Designing a nanobody against a DUF424 family protein

This site on a DUF424 family protein from the DPANN group poses a mixed chemical problem. Aromatic side chains sit among basic residues and polar amides, spread over strands and loops, so a binder has to cover greasy surface while finding partners for the polar groups it buries. All structures here are models, and the effects on binding are estimates that have not been tested by experiment.

Target sequence: MVAVADKELIGKKFKFRNTDFFVNPRFYKGRSASEKEIIVLLKSAVSMNLVGAKSVACGKSSGAISDENILMISKKVPHAQAIVMQI

Starting nanobody sequence: QVQLVQSGGGLVQAGGSLRLSCAASVRLSSNYLVGWYRQAPGKQRELVADIIDEEYIEYADSGKGRFTISRDNAKNTVYLQMNRLKPEDTAVYYCHAEHANYEDDDAWGQGTQVTVSS

Computed backbone of the complex, before any changes:
Amino acid sequence: MVAVADKELIGKKFKFRNTDFFVNPRFYKGRSASEKEIIVLLKSAVSMNLVGAKSVACGKSSGAISDENILMISKKVPHAQAIVMQI
Amino acid sequence: QVQLVQSGGGLVQAGGSLRLSCAASVRLSSNYLVGWYRQAPGKQRELVADIIDEEYIEYADSGKGRFTISRDNAKNTVYLQMNRLKPEDTAVYYCHAEHANYEDDDAWGQGTQVTVSS
């Protein structure tokens, strides 16, 4: 599973659907990567969990994420998930 | 709510092996970090190993080289294979699931006693 979040969001919590949505650092904390590197990584991913406008845009560019996969956690913060069937 | 049911503990002689199992009541997606912890009498609970998937596996130094964590998605179960057991491995072992986004979805297994006799 590939977990990507916009750097400024890591460790933050957002109110969403009567609960807290958490950008858990244990899943998202890792090396910084360029958008190109992220898109390449997501094209080979079995599954993904993306938080933030830049991260979700990479998911869309990889072909794995469509508008149906996107939930707005807050006015400015999207969240998208996908499972990619591999052959 | 995620419920975790453990099995596989017991009494074993030093040098022996045990396999601990942790079965989840719901499918654990790759959004779950599952770990094994242990607590010996008078000590704090400590991490033994954790796993998300094939690309994220970590071991604490205490069991490195002797313990193997694995995940069987078809059985919705996480295993801890413990080899070359030592008396200092005696503890109650707990599995724990942690979600990437929902902190309140943490779940603990009921615990299983592992006793290693000399």

Numbering runs sequentially along each chain, without an antibody numbering scheme. In the starting model, the binder's CDR3 makes backbone hydrogen bonds with target F22 and N24, while CDR1 and CDR2 gather around target M1, R26 and F27. All mutations are in the binder. Each candidate is built from and compared with the reference, meaning the best design so far, which is initially the starting nanobody.

The first candidate, L33D/E103L, is predicted to diminish binding sharply. In the reference, L33 in CDR1 rests against target R26 and F27, and E103 in CDR3 forms a salt bridge with target K13 while lying against F22. The candidate cannot be placed reliably, so its new contacts are unknown. Putting a carboxylate beside an aromatic ring and removing a charge pair could both be costly.

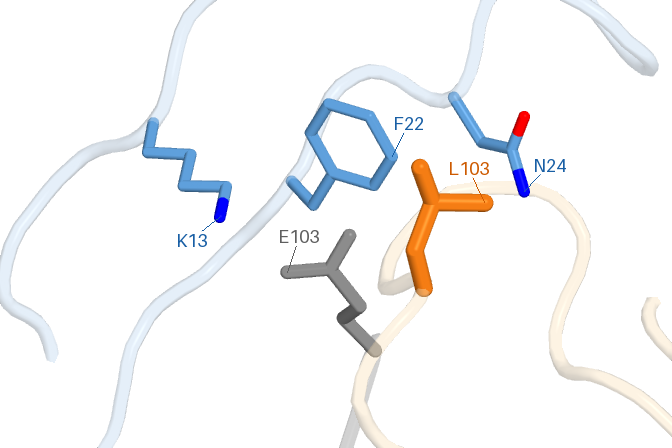
E103L laid onto the reference pose near target K13, F22 and N24, with the old side chain gray, the new one orange and target residues blue. Here and below, any dashes link polar atoms that lie close in one sampled model; the description keeps to bonds found in a majority of the models.

S30G/H99L gives a large predicted loss. S30 in CDR1 normally touches target M1, and H99 in CDR3 hydrogen bonds to target N24 through its backbone. Leucine could in principle keep that bond, but the model finds no dependable binding arrangement. A change in loop shape is one possible cause, though the contacts do not establish it.

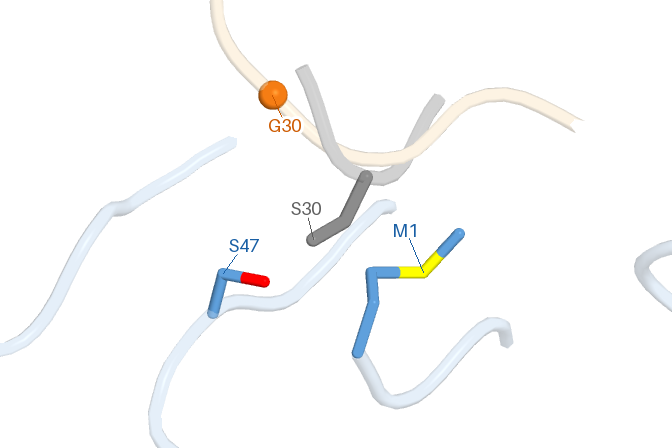
S30G overlaid on the reference pose, with target M1 and S47.

With D53I/A100I, predicted binding falls steeply. D53 in CDR2 hydrogen bonds to the backbone of target M1, which an isoleucine side chain cannot do. A100 in CDR3 pairs its backbone with target N24 and sits against F27, where a branched side chain may be too bulky. Both ideas remain inferences, since the candidate has no trustworthy pose.

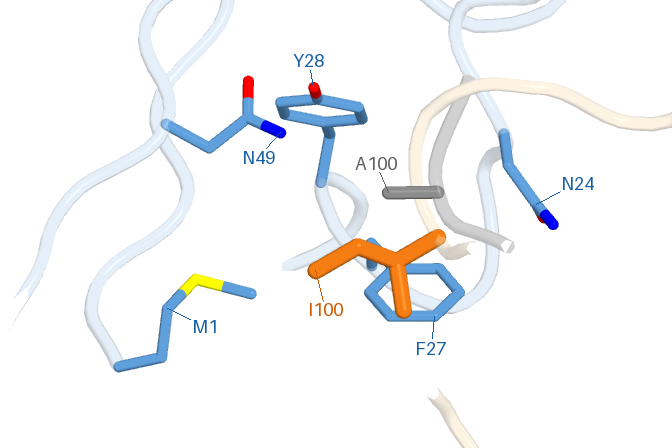
A100I overlaid on the reference pose among target M1, N24, F27, Y28 and N49.

L33Y/E98P is also predicted to diminish binding greatly. In the reference, E98 in CDR3 hydrogen bonds to target N24 and forms a salt bridge with R26. Proline can do neither with its side chain and restricts the backbone, while tyrosine needs more room than L33 occupies against target R26 and F27. The complex is too uncertain to separate these effects.

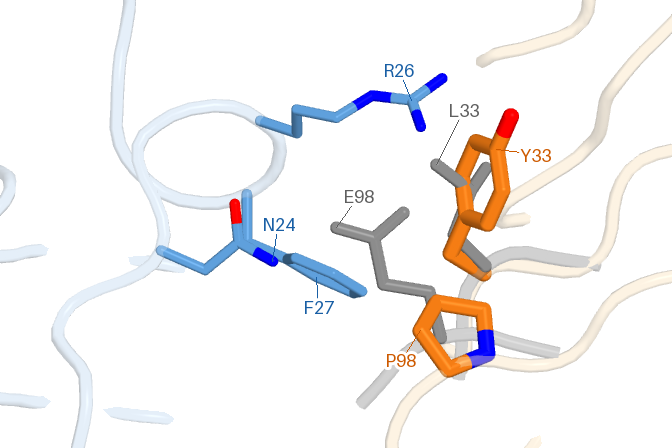
L33Y/E98P laid onto the reference pose beside target N24, R26 and F27.

For E98L/A100S, the result is a large predicted loss. Leucine removes the carboxylate that meets target N24 and R26, and serine brings a hydroxyl to where the A100 methyl group meets target F27. The pair plausibly mismatches polarity at both spots, although no credible pose emerges to confirm it.

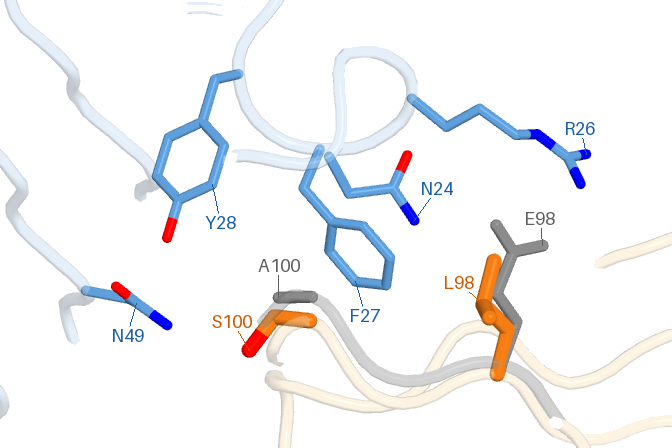
E98L/A100S laid onto the reference pose with target N24, R26, F27, Y28 and N49.

N101R/Y102L is predicted to diminish binding severely. N101 in CDR3 lies against target F21, pairs backbone to backbone with F22, and also hydrogen bonds to the F22 backbone, Y28 and N49. Its neighbor Y102 covers target T19 and F21. Arginine is probably too long to reproduce that compact network, and leucine offers less flat surface than tyrosine. The candidate's placement is again unresolved.

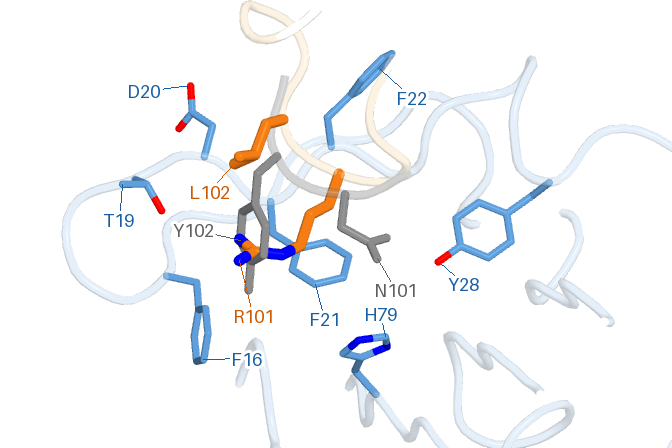
N101R/Y102L near target F16, T19, D20, F21, F22, Y28 and H79.

D53S/E103L brings a predicted loss. S53 does not maintain the bond to the target M1 backbone, and L103 still leans against target K13 and F22 but cannot form the salt bridge. The backbone bond from binder H99 to target N24 also disappears. Nonpolar contact apparently fails to make up for the missing polar interactions. Because E103L still allows a pose here, L33D probably contributes to the heavier loss in the first candidate.

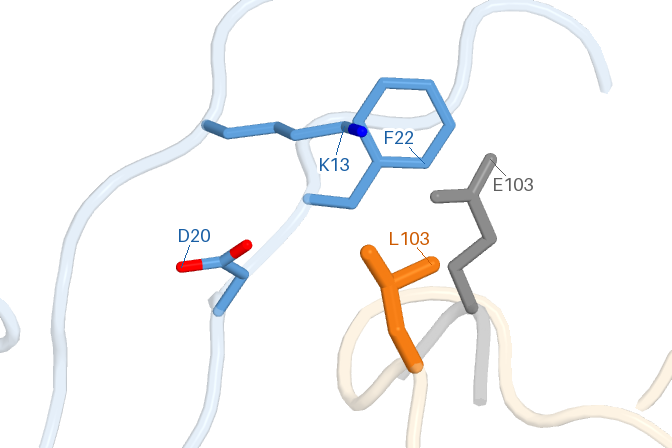
E103L with target K13, D20 and F22.

D105L/D106G is predicted to boost binding. Neither of these CDR3 positions makes a lasting contact with the target before or after mutation, so the contacts do not explain the gain. Removing the negative charges might ease repulsion within an acidic loop, or glycine might let it adopt a more suitable shape. Both mutations are carried forward as the new reference.

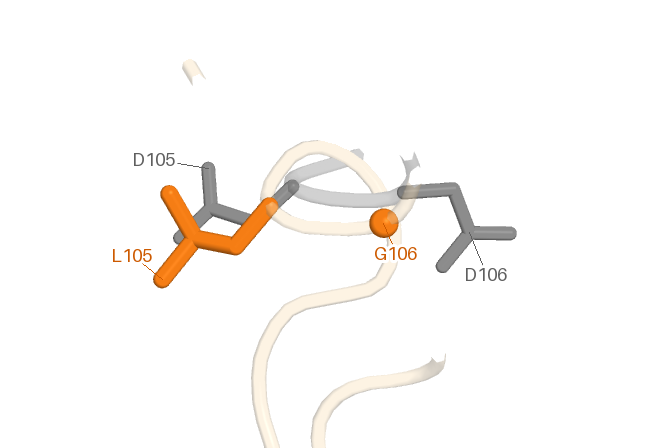
D105L/D106G, with no target residue close enough to be drawn.

D53R/A100N produces a large predicted loss. R53 gives up the hydrogen bond to target M1, instead lying against M1, A3 and F27 and bonding to the F27 backbone. Binder E58 also gains a salt bridge with target K29. However, N100 keeps only the contact with F27, and the backbone bonds from binder positions 99 and 100 to target N24 are both gone. The added contacts seem a poor exchange for a well-seated CDR3, though either mutation could be responsible.

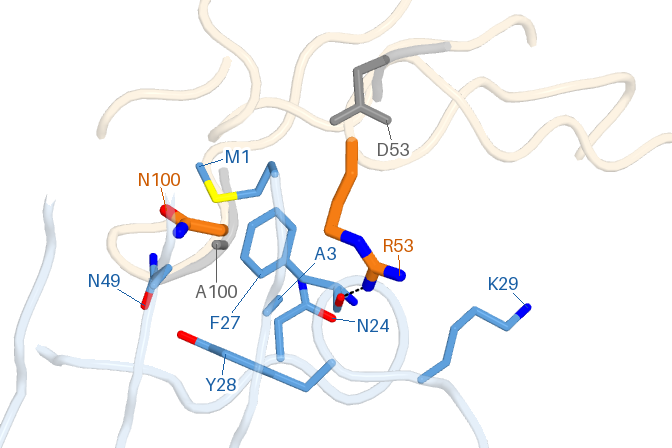
D53R/A100N among target M1, A3, N24, F27, Y28, K29 and N49.

A predicted gain follows from Y32F/L33I, both in CDR1. F32 only grazes target F27, as tyrosine does, and I33 covers the same R26 and F27 surface as leucine. Binder E58 picks up a salt bridge with target K29, but that also appears in the previous candidate and is no guarantee of improvement. A subtly better nonpolar fit is plausible, with no way to credit either mutation alone. Both join the reference.

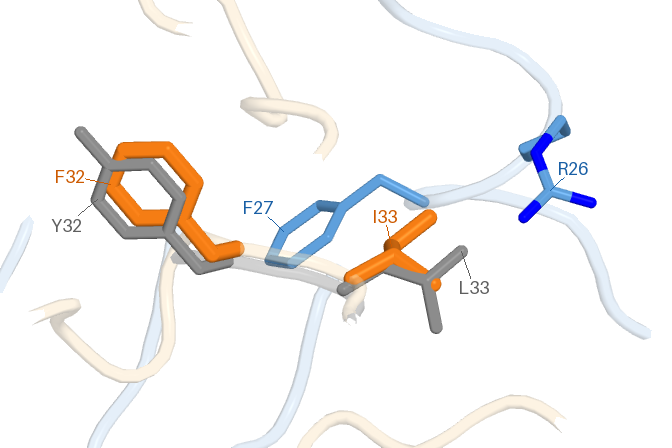
Y32F/L33I beside target R26 and F27.

S30G/D104E leaves predicted binding essentially unchanged. G30 only brushes target M1 and F27, where serine sits against M1. In CDR3, D104 scarcely reaches target T19, while the longer E104 hydrogen bonds to it. The backbone bond from binder H99 to target N24 is lost, so small effects may cancel. Tolerance of glycine here casts suspicion on H99L in the earlier pairing, although the background differs. The reference stays as it is.

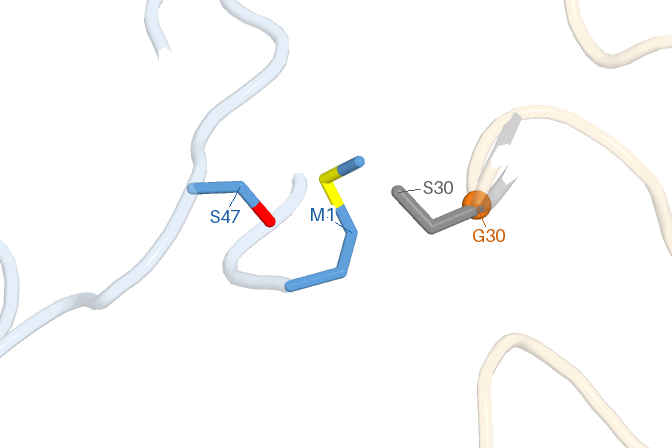
S30G with target M1 and S47.

Y56N/E58D, in CDR2, is predicted to boost binding. Y56 lies against target K29 and E58 forms a salt bridge with it, and the candidate gives up both interactions. The shorter D58 has no persistent target contact, while N56 hydrogen bonds to the backbone of target M1, as binder D53 does. This suggests that polar contact with M1 is worth more than engaging K29. The pair is carried into the reference.

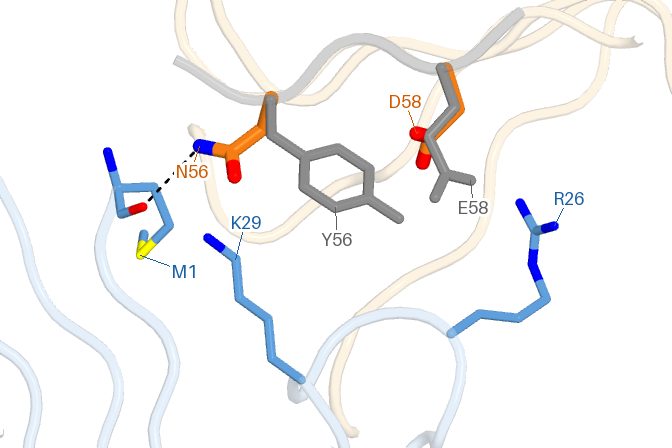
Y56N/E58D near target M1, R26 and K29.

N31D/N56Y results in a predicted loss. D31 in CDR1 retains the hydrogen bonds that asparagine makes to target N49 and Q81, but it adds a charge and can no longer donate through its side chain. The restored Y56 loses the bond to target M1 without regaining its contact with K29. That fits a useful role for N56, though a penalty from D31 cannot be excluded.

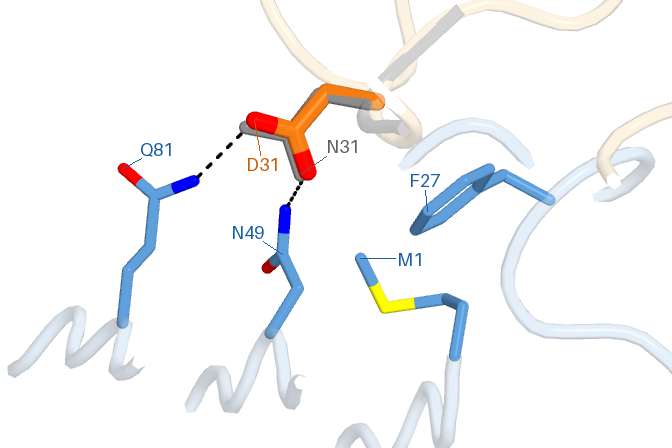
N31D with target M1, F27, N49 and Q81.

D50S/E98D makes little difference to predicted binding. D50 in CDR2 and E98 in CDR3 each form a salt bridge with target R26, and the candidate has neither. S50 makes only slight contact with R26, while D98 keeps the hydrogen bond to target N24. The charge pairs therefore look dispensable, perhaps because water competes well for them. The N24 bond may matter more, which would fit the losses with proline and leucine at 98, though both came with other mutations. The reference is retained.

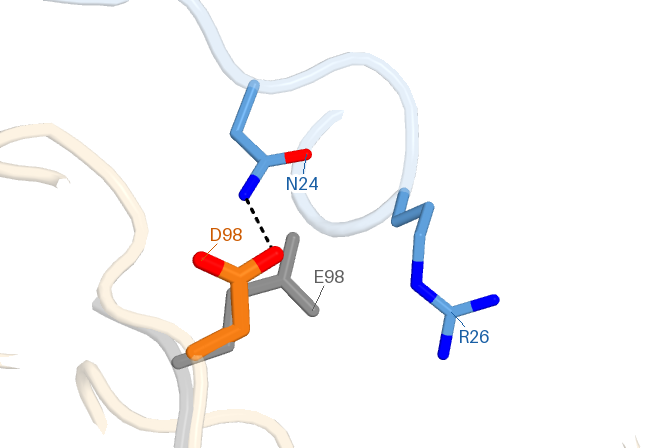
E98D beside target N24 and R26.

N101R/D104R is predicted to diminish binding heavily. R101 keeps the backbone pairing with target F22 and lies against F21, Y28 and H79, but it loses asparagine's other hydrogen bonds, to the F22 backbone, Y28 and N49. R104 only skims target T19, like the aspartate it replaces. The broken network at 101 is the likelier cause, although the added positive charge may also suit this site poorly.

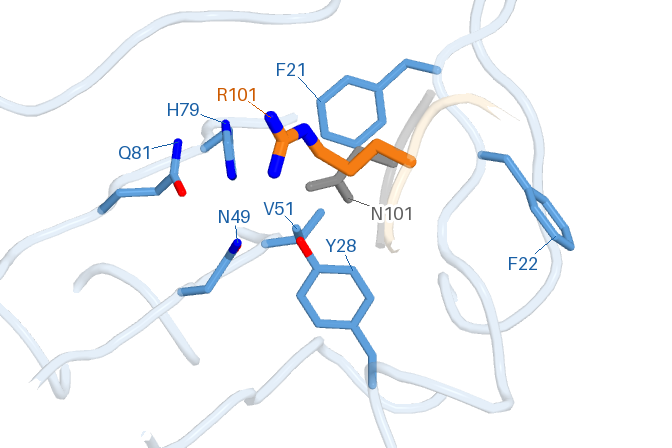
N101R among target F21, F22, Y28, N49, V51, H79 and Q81.

F32M/N101Q leads to a large predicted loss. M32 gives up the slight contact with target F27. Q101 preserves the contact with target F21, the backbone pairing with F22 and the bond to Y28, but loses the additional bond to the F22 backbone and the one to N49. An extra methylene seems enough to misplace the amide. That agrees with both arginine candidates, though none changes position 101 alone.

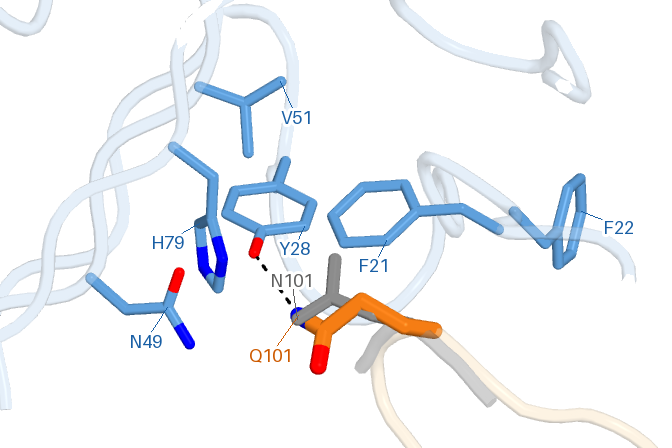
N101Q among target F21, F22, Y28, N49, V51 and H79.

The best design overall carries Y32F/L33I/Y56N/E58D/D105L/D106G. It shows a large predicted gain over the starting nanobody, and its interface is modeled with confidence.

Final sequence: QVQLVQSGGGLVQAGGSLRLSCAASVRLSSNFIVGWYRQAPGKQRELVADIIDEENIDYADSGKGRFTISRDNAKNTVYLQMNRLKPEDTAVYYCHAEHANYEDLGAWGQGTQVTVSS

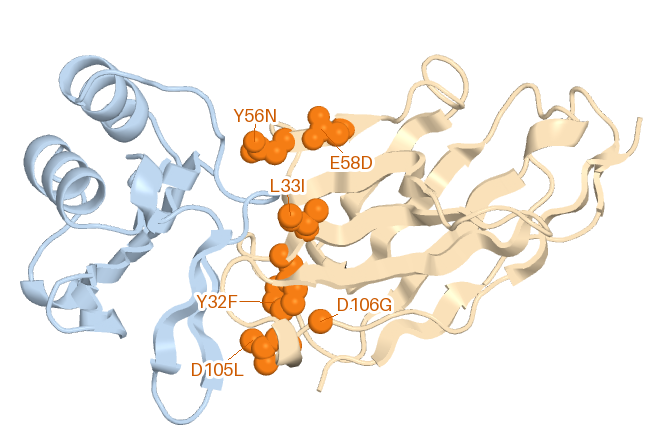
The whole final complex, with the target pale blue, the binder pale orange and the side chains that differ from the start as orange spheres.

The predictions favor a binder whose CDR3 backbone pairs with target F22 and N24, with a small alanine at 100 against F27 and asparagine at 101 linking F22, Y28 and N49. Around that core, they favor keeping binder Y102 over target T19 and F21, E103 beside K13, and either aspartate or glutamate at 98 to bond with N24. Target F27 is best served in these models by aliphatic side chains such as binder I33 and I52, the M1 backbone by short polar partners such as D53 and N56, and target N49 and Q81 by binder N31. Salt bridges to target R26 and K29 appear optional, and the uncharged L105/G106 pair is preferred to the original aspartates. Since every candidate pairs mutations, the cautions are provisional, but the predictions argue against longer side chains at binder 101, replacing A100, putting charge or a large ring at 33, and giving up the hydrogen bonds from 53 and 98.